# Antibody recognition of a STAS domain surface: replacements at the binding loops

## The site and the starting antibody

A single lysine supplies the only positive charge in the target surface studied here, and a single aspartate supplies the only negative one. Around them lie small polar residues, glycines and a few aliphatic side chains. The target is a STAS domain-containing protein from Oceanospirillales, and the binder is an antibody Fv with a heavy chain (HC) and a light chain (LC). Structures and outcomes alike are computed, not measured: each change in binding reflects how a structure prediction model rates the interface of that variant.

Target: MNTVEVTAPGKIALKGAVDVDTAAELEVAGMALIDSQVSPLWEVDLSAVTRADSAALALLLSWMRDAGNKQIGLTFTGFPDELMALAGVCGVDSLLPMA

Starting design: VH: QVQLVQSGAEVKKPGSSVKVSCKASGYTFTDYYMHWVRQAPGQGLEWIGYIDPKNGKTEYNQKFKDKATITADESTNTAYMELSSLRSEDTAVYYCARMALDSSYWGQGTLVTVSS VL: DIQMTQSPSTLSASVGDRVTITCSASSSISLLHWYQQKPGKAPKLLIYTISNLASGVPARFSGSGSGTEFTLTISSLQPDDFATYYCHQTHSLPRTFGQGTKVEVK

Co-folded model of the target and the binder:
């Protein structure tokens, strides 16, 4: 099962499989949560992600762009090792602010 | 090319209101918040608030919540700020700005002068 | 509200000088930006998120700091750099600016 949910003020958690089958719905849901609350800074907790591929990176980068257009800062925590390795191979690890 | 063009200078009497416009071009109007910032003569910058043009959602500095009303018209790519119950201390240059995390674009400013 | 206090309020300098402007926040912040403003003009973003140069900004500008203390440095002042500089926080609402630092000709 996969979800995105607010876990505290200014904090969302992404859980479960984030891949080509799930990423589009999770992307929309996550931005809706960020848009629903007034906070200029959000922490995105990835520690409960169980599987991730390049669609997960696309999701995170899409969130970065959309939030950035609104002057909302995102930081990421709990980055899975496999997703971090993929970000490195794709050359986007420096674009993702980590806490 | 991003451009924000504001309406011209206004001279107003105390107690009246003024509506300043900010016409946006060169980008997708609904993708960014539109901010309003003021600068009293010889003074610094003060953030007034913003609007999300996509849905009309606004946030205000509490100092201005009973003074300023920010709106947007998606069909004309134009944001507005109305100032009510004007006083002499409302005399300032008012800017609209498209502020993103790593970039900002500002209108040319609109001088509003409030004098009796 | 997070109050932003700049020092100095006015700074006299010559071309070629190293210029440092400080900005203190009343509580810890992580989203701090620097703007330049010349008379009669709108502000221009120089540095976003403490230390990142905005597009087209010369490399002689740099930003640093953390917590409550931040600095803007101009490594070798140029004639185009005589202006007023503002720090700006977007960490919390309301968004606030410092009172400004005017850099003027000695």
């Amino acid at each position: 099962m996969n979800t995105v949910e607010v876990t505290a003020p200014g904090k969302i958690a992404l859980k479960g499989a984030v891949d080509v089958d799930t990423a589009a719905e999770l992307e929309v849901a996550g931005m809706a949560l960020i848009d629903s609350q007034v906070s200029p800074l959000w922490e995105v907790d990835l520690s409960a992600v169980t599987r991730a591929d390049s669609a997960a990176l696309a999701l995170l980068l899409s969130w970065m762009r959309d939030a950035g257009n609104k002057q909302i800062g995102l930081t990421f925590t709990g980055f899975p090792d496999e997703l971090m390795a993929l970000a490195g191979v794709c050359g986007v690890d420096s674009l993702l602010p980590m806490a | 090319q991003v451009q924000l063009v504001q309406s011209g200078a206004e001279v107003k009497k105390p107690g009246s209101s003024v509506k300043v416009s900010c016409k946006a071009s060169g980008y997708t109007f609904t993708d960014y918040y539109m901010h309003w910032v003021r600068q009293a003569p010889g003074q610094g910058l003060e953030w007034i608030g913003y609007i999300d043009p996509k849905n009309g959602k606004t946030e205000y500095n509490q100092k201005f919540k009973d003074k300023a009303t920010i709106t947007a018209d998606e069909s004309t790519n134009t944001a507005y700020m109305e100032l009510s119950s004007l006083r002499s201390e409302d005399t300032a240059v008012y800017y609209c700005a498209r502020m993103a995390l790593d970039s900002s674009y500002w209108g040319q400013g609109t001088l509003v002068t409030v004098s009796s | 509200d997070i109050q932003m206090t700049q020092s100095p309020s006015t700074l006299s300098a010559s071309v070629g000088d190293r210029v440092t402007i400080t900005c203190s926040a009343s509580s810890s912040i992580s989203l701090l930006h620097w703007y330049q403003q010349k008379p009669g003009k709108a502000p221009k973003l120089l540095i976003y998120t403490i230390s990142n140069l905005a597009s087209g900004v010369p490399a002689r500008f740099s930003g640093s700091g953390s917590g409550t203390e931040f600095t803007l440095t101009i490594s070798s002042l140029q004639p185009d750099d005589f202006a007023t500089y503002y720090c700006h926080q977007t960490h919390s609402l309301p968004r606030t600016f410092g009172q400004g630092t005017k850099v003027e000709v000695k």

Numbering runs sequentially along each chain. The lysine is target K70 and the aspartate is target D35. In the starting model, HC Y33 lies against K70, while HC K54 brings a like charge close to it. HC K57 hydrogen-bonds to the backbone of D35, and HC E59 rests on V38. In CDR-H3, HC A100 contacts N69, and HC L101 pairs backbone to backbone with G68. The light chain covers the other side: LC L31 meets L41, LC L93 meets V38, and LC T90 and R95 meet Q71. This design is the first reference, and each candidate is compared with the reference of its moment.

## HC Y50→W, HC K57→I and LC S30→N

Engineered into the reference, the combined Y50→W, K57→I and S30→N replacements are predicted to loosen binding to the target. In CDR-H2, Y50 makes only a slight contact with target V38, and W50 makes none that lasts. K57 loses its hydrogen bond to the D35 backbone, as I57 finds no steady partner. In CDR-L1, N30 does gain a firmer contact with L41. A plausible reason for the loss is that isoleucine, being nonpolar, cannot replace the lysine's hydrogen bond. The reference is unchanged.

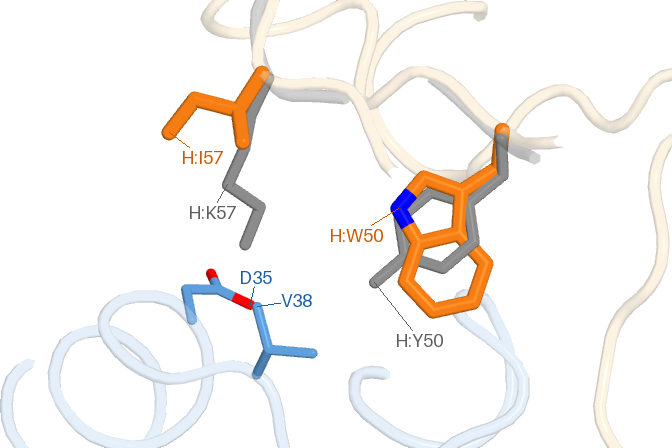
Close-up of HC Y50→W and HC K57→I with target D35 and V38; the old side chains are gray, the new ones orange and the target residues blue. Only one of the repeated predictions is pictured each time, with dashes for its possible hydrogen bonds; the text follows the consensus of the predictions, so the two can differ.

## HC M99→W, HC A100→G and LC S92→T

The M99→W, A100→G and S92→T substitutions together reduce the predicted affinity for the target. In CDR-H3, W99 turns the light touch of M99 on N69, K70 and Q71 into a firm contact with Q71. Its neighbor G100, however, only grazes N69, where A100 sits firmly. In CDR-L3, residue 92 stays at the margin of P40 in either form. The HC K57 hydrogen bond to the D35 backbone also disappears. Glycine has no side chain to place against N69, which may contribute to the loss. The reference stands.

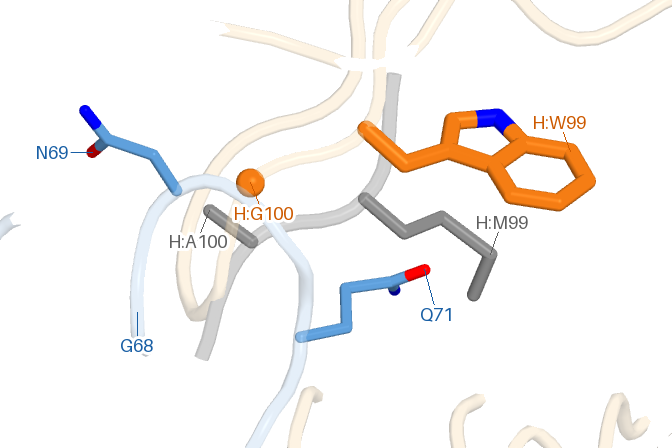
Close-up of HC M99→W and HC A100→G with target G68, N69 and Q71.

## HC D52→F, HC L101→F and LC T90→S

The model says that D52→F, L101→F and T90→S, taken together, strengthen the interface with the target. In CDR-H2, D52 only grazes K70, whereas F52 lies firmly against both D35 and K70. In CDR-H3, F101 keeps the backbone pairing with G68 and extends its contact to Q71, I72 and G73. The backbone of HC A100 gains a hydrogen bond to Q71. In CDR-L3, by contrast, S90 holds Q71 less firmly than T90 does. The likely benefit is the greater area of the two aromatic rings, although the shares of the three replacements cannot be separated. All three are carried forward in the new reference.

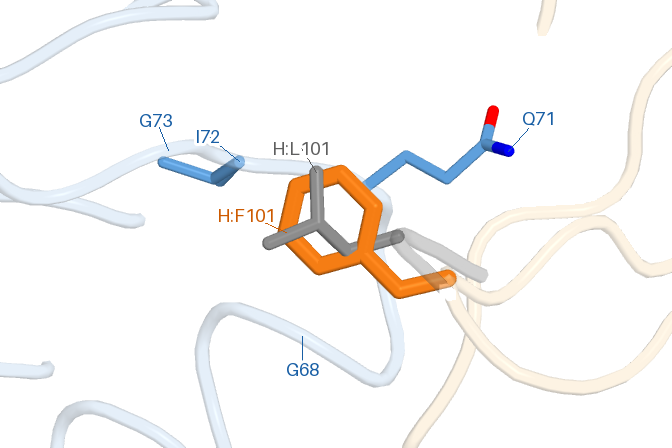
Close-up of HC L101→F with target G68, Q71, I72 and G73.

## HC F52→W, HC K57→I and HC A100→T

Engineered into the new reference, the F52→W, K57→I and A100→T replacements are predicted to loosen binding to the target severely. The reference places F52 against D35 and K70, K57 lightly along D35 to V38, and A100 against N69 with a backbone hydrogen bond to Q71. The candidate cannot be placed on the target with confidence, so its own contacts cannot be read. All three new side chains differ in size or polarity from those they replace, and any of them may disturb the fit. None is retained.

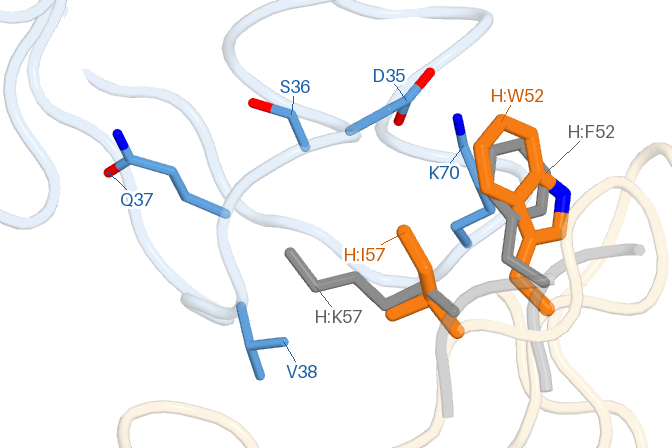
Close-up of HC F52→W and HC K57→I with target D35, S36, Q37, V38 and K70.

## HC Y32→G, LC H91→Y and LC S92→E

The Y32→G, H91→Y and S92→E substitutions greatly reduce the predicted affinity for the target. In the reference, Y32 of CDR-H1 rests on N69, H91 of CDR-L3 rests on L41, and S92 lightly touches P40. The candidate yields no dependable placement. One probable factor is Y32→G, which deletes an entire aromatic side chain from the N69 contact, but the other two replacements cannot be excluded. The reference is kept.

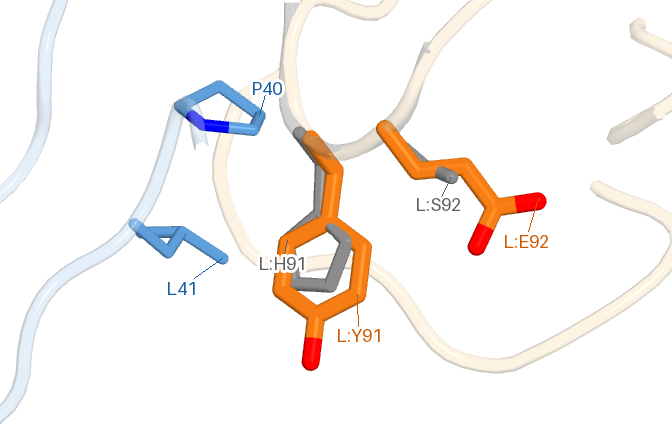
Close-up of LC H91→Y and LC S92→E, with the variant laid onto the reference pose, near target P40 and L41.

## HC Y50→S, HC F101→V and LC L31→I

The model says that Y50→S, F101→V and L31→I together weaken the interface with the target by a large margin. Residue 50 has no steady target contact in either form. V101 keeps G68 but gives up Q71, I72 and G73, and the A100 backbone hydrogen bond to Q71 is lost. In CDR-L1, I31 only brushes L41 and G73, where L31 holds L41 firmly. LC L93 gains contact with P40. Valine is smaller than phenylalanine, which probably accounts for the lost reach at position 101. The reference does not change.

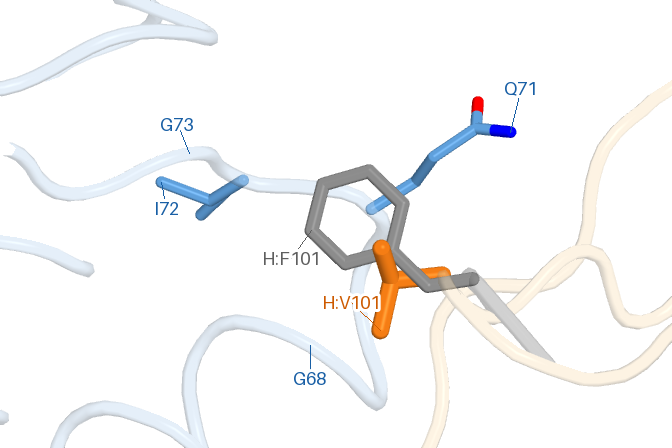
Close-up of HC F101→V with target G68, Q71, I72 and G73.

## HC K57→V, LC S90→G and LC R95→P

Engineered into the reference, the K57→V, S90→G and R95→P replacements are predicted to loosen binding to the target drastically. K57 lightly touches D35, S36, Q37 and V38, S90 does the same at P40 and Q71, and R95 both hydrogen-bonds to Q71 and rests against it. No trustworthy pose emerges for the candidate. All three replacements remove polar groups from a largely polar stretch of the target, a possible cause that the combination cannot assign to one position. The reference remains.

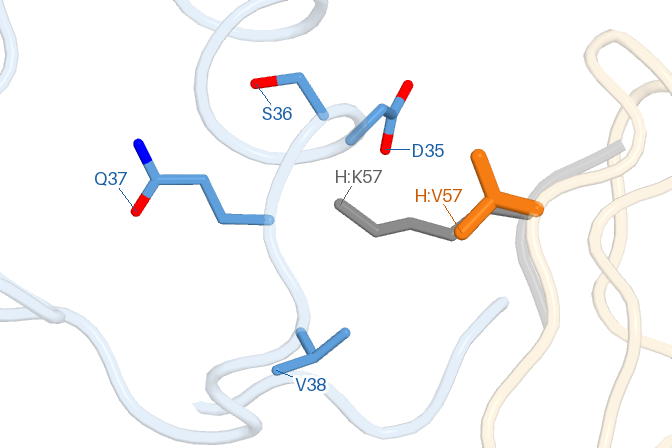
Close-up of HC K57→V, with the variant laid onto the reference pose, near target D35, S36, Q37 and V38.

## LC H88→N

The H88→N substitution sharply reduces the predicted affinity for the target. H88, in CDR-L3, makes only a light contact with Q71, too little to explain an effect of this size, and N88 leaves the complex without a confident placement. Asparagine is polar but lacks the aromatic ring of histidine, so the ring may matter more to the loop than to the target. Histidine is retained.

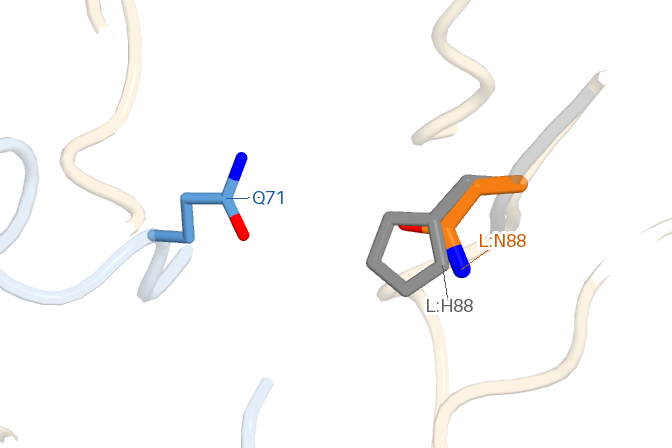
Close-up of LC H88→N, with the variant laid onto the reference pose, near target Q71.

## HC F101→R

The model says that F101→R, on its own, weakens the interface with the target severely. R101 keeps the backbone pairing and contact with G68 but abandons Q71, I72 and G73. The pose shifts, F52 leaves D35, and the A100 backbone hydrogen bond to Q71 breaks. The probable reason is that a charged, flexible chain is a poor substitute for an aromatic ring beside I72 and the glycines. F101 stays in the reference.

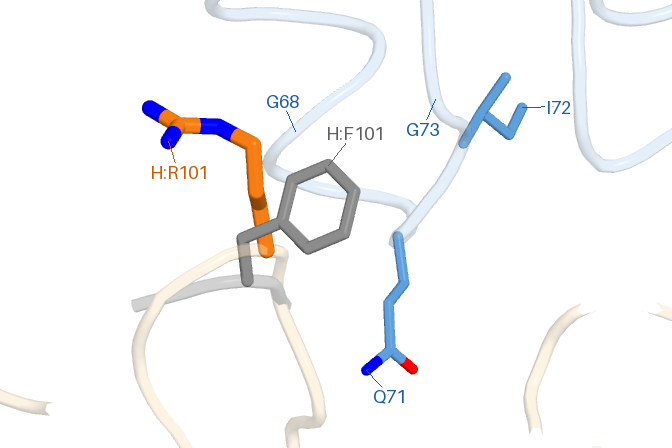
Close-up of HC F101→R with target G68, Q71, I72 and G73.

## HC E59→I, HC F101→A and LC H33→Y

Engineered into the reference, the E59→I, F101→A and H33→Y replacements are predicted to loosen binding to the target very strongly. E59 of CDR-H2 rests on V38, F101 spans G68 and Q71 to G73, and H33 of CDR-L1 lightly touches Q71. The candidate has no reliable pose from which to read new contacts. Alanine removes the whole ring at position 101, a likely contributor, though not an isolated one. The reference is retained.

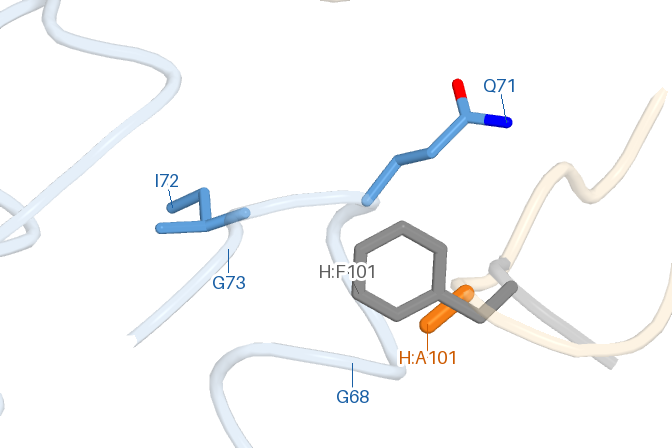
Close-up of HC F101→A with target G68, Q71, I72 and G73.

## LC L31→Q

The L31→Q substitution enhances the predicted affinity for the target. In CDR-L1, L31 offers only a nonpolar contact with L41. Q31 keeps that contact and adds side-chain hydrogen bonds to the backbones of Q71 and G73. LC H33 also gains a hydrogen bond to Q71, while the A100 backbone loses its own. Because this is the only replacement, the gain can be assigned to it, probably through the amide's ability to serve exposed backbone groups. Q31 enters the reference.

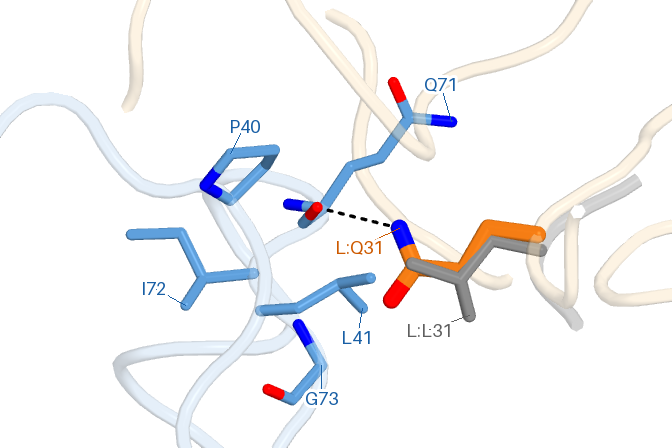
Close-up of LC L31→Q with target P40, L41, Q71, I72 and G73.

## LC H88→K

The model says that H88→K weakens the interface with the target drastically. Histidine again makes only a slight contact with Q71, and K88 gives no confident placement. Like asparagine, lysine lacks an aromatic ring, which fits the inference that the ring is needed here; the contacts themselves do not settle the matter. H88 is kept.

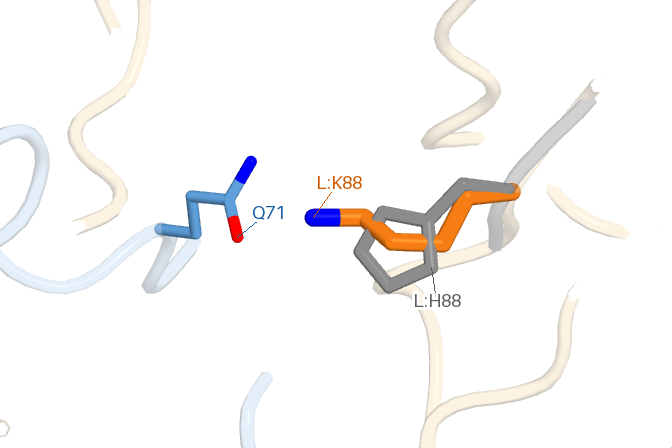
Close-up of LC H88→K, with the variant laid onto the reference pose, near target Q71.

## HC D102→T, LC S92→T and LC L93→S

Engineered into the reference, the D102→T, S92→T and L93→S replacements are predicted to loosen binding to the target by a wide margin. D102 of CDR-H3 has no steady target contact before or after. The slight contacts of S92 with P40 and of L93 with V38 both vanish. The pose shifts, Q31 loses its bond to the Q71 backbone, H33 loses its bond to Q71, and H91 leaves L41. The damage thus extends well beyond the replaced residues, and the contacts do not show which one starts it. The reference holds.

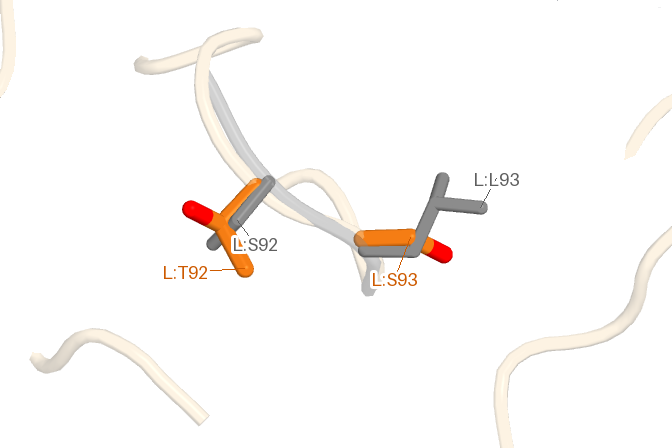
Close-up of LC S92→T and LC L93→S, with the old binder laid onto the new pose; no target residue is close enough to be drawn.

## HC M99→W, HC A100→G and HC F101→Q

The M99→W, A100→G and F101→Q substitutions greatly reduce the predicted affinity for the target. W99 again contacts Q71 firmly, and G100 again only skims N69, along with G68 and Q71. Q101 preserves the G68 pairing but loses Q71, I72 and G73, and LC R95 drops its hydrogen bond to the K70 backbone. Glutamine is polar and has no ring, which probably costs the contact at position 101. The reference persists.

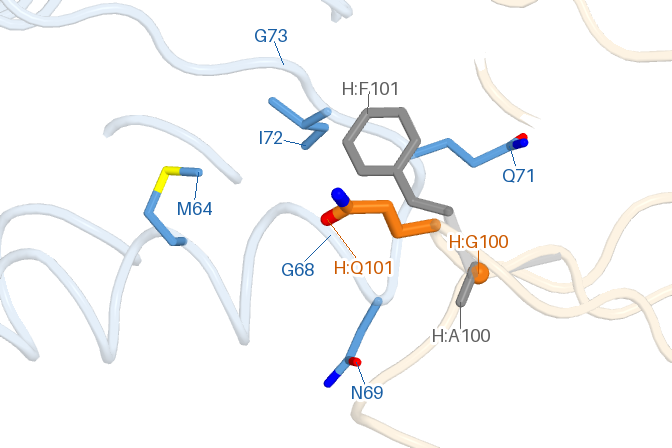
Close-up of HC A100→G and HC F101→Q with target G68, N69, Q71, I72 and G73.

## HC Y32→H

The model says that Y32→H weakens the interface with the target severely. Locally this is surprising: H32 still rests on N69 and adds a hydrogen bond to its backbone, and the A100 backbone regains its bond to Q71. The only listed loss is the H33 hydrogen bond to Q71. The contacts therefore do not account for the size of the effect. Tyrosine stays.

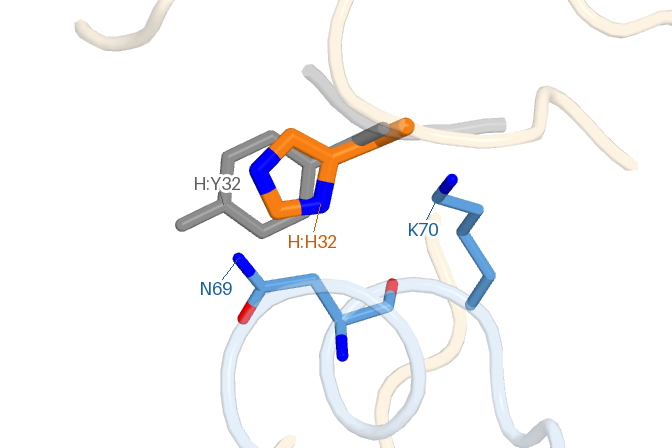
Close-up of HC Y32→H with target N69 and K70.

## HC S103→D, LC L93→S and LC P94→Q

Engineered into the reference, the S103→D, L93→S and P94→Q replacements are predicted to tighten binding to the target. S93 rests more firmly on V38 than L93 does, whereas residues 103 and 94 have no steady target contact in either form. Against this, H33 loses its bond to Q71, and R95 loses its bonds to Q71 and to the K70 backbone. The contacts explain the gain only in part, and the credit cannot be divided. All three replacements enter the reference.

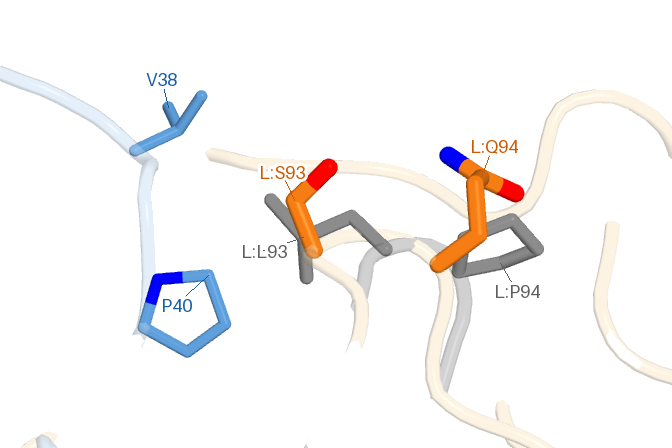
Close-up of LC L93→S and LC P94→Q with target V38 and P40.

## HC A100→Q, HC F101→L and LC S92→W

The A100→Q, F101→L and S92→W substitutions greatly reduce the predicted affinity for the target. The reference has A100 on N69, F101 across G68 and Q71 to G73, and S92 lightly at P40. The candidate has no confident pose. Two side chains grow and the aromatic one at 101 is lost, so a poorer fit is likely, without a clear culprit. The reference is unchanged.

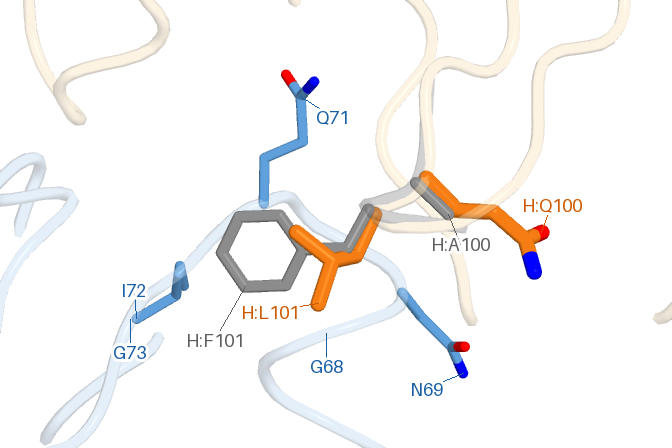
Close-up of HC A100→Q and HC F101→L, with the variant laid onto the reference pose, near target G68, N69, Q71, I72 and G73.

## The final design

The best design overall is the reference that gained S103→D, L93→S and P94→Q. It also carries D52→F, L101→F, T90→S and L31→Q, and is predicted to bind far better than the starting antibody, with a confidently modelled interface.

Final design: VH: QVQLVQSGAEVKKPGSSVKVSCKASGYTFTDYYMHWVRQAPGQGLEWIGYIFPKNGKTEYNQKFKDKATITADESTNTAYMELSSLRSEDTAVYYCARMAFDDSYWGQGTLVTVSS VL: DIQMTQSPSTLSASVGDRVTITCSASSSISQLHWYQQKPGKAPKLLIYTISNLASGVPARFSGSGSGTEFTLTISSLQPDDFATYYCHQSHSSQRTFGQGTKVEVK

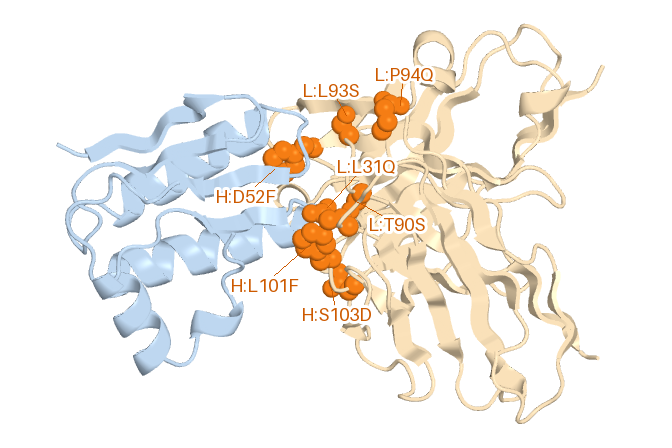
The whole final complex, with the target pale blue, the binder pale orange and the side chains that differ from the start shown as orange spheres.

## What this target wants from a binder

The predictions favor an aromatic residue at HC 101, where phenylalanine covers G68, Q71, I72 and G73. Arginine alone is heavily penalized there, and valine, alanine, glutamine and leucine all appear in losing combinations. At LC 31 they favor glutamine, which joins contact with L41 to hydrogen bonds with the Q71 and G73 backbones; this is the clearest single gain.

Tyrosine at HC 32 and histidine at LC 88 are best left alone, since single replacements at both are costly for reasons the contacts do not fully show. Phenylalanine at HC 52 suits the D35 and K70 surface, though its benefit is never isolated. Lysine at HC 57, which in the final model hydrogen-bonds to the backbones of D35 and Q37, is also worth keeping: isoleucine and valine appear there only in losing combinations. The same holds, with the same doubt, for a small alanine at HC 100 against N69, where glycine, threonine and glutamine all fail in company.

LC 93 calls for caution, because serine there belongs to one losing and one winning combination. What the predictions advise against most clearly is trading the ring at HC 101 for a charge, or the ring at LC 88 for a non-aromatic polar chain.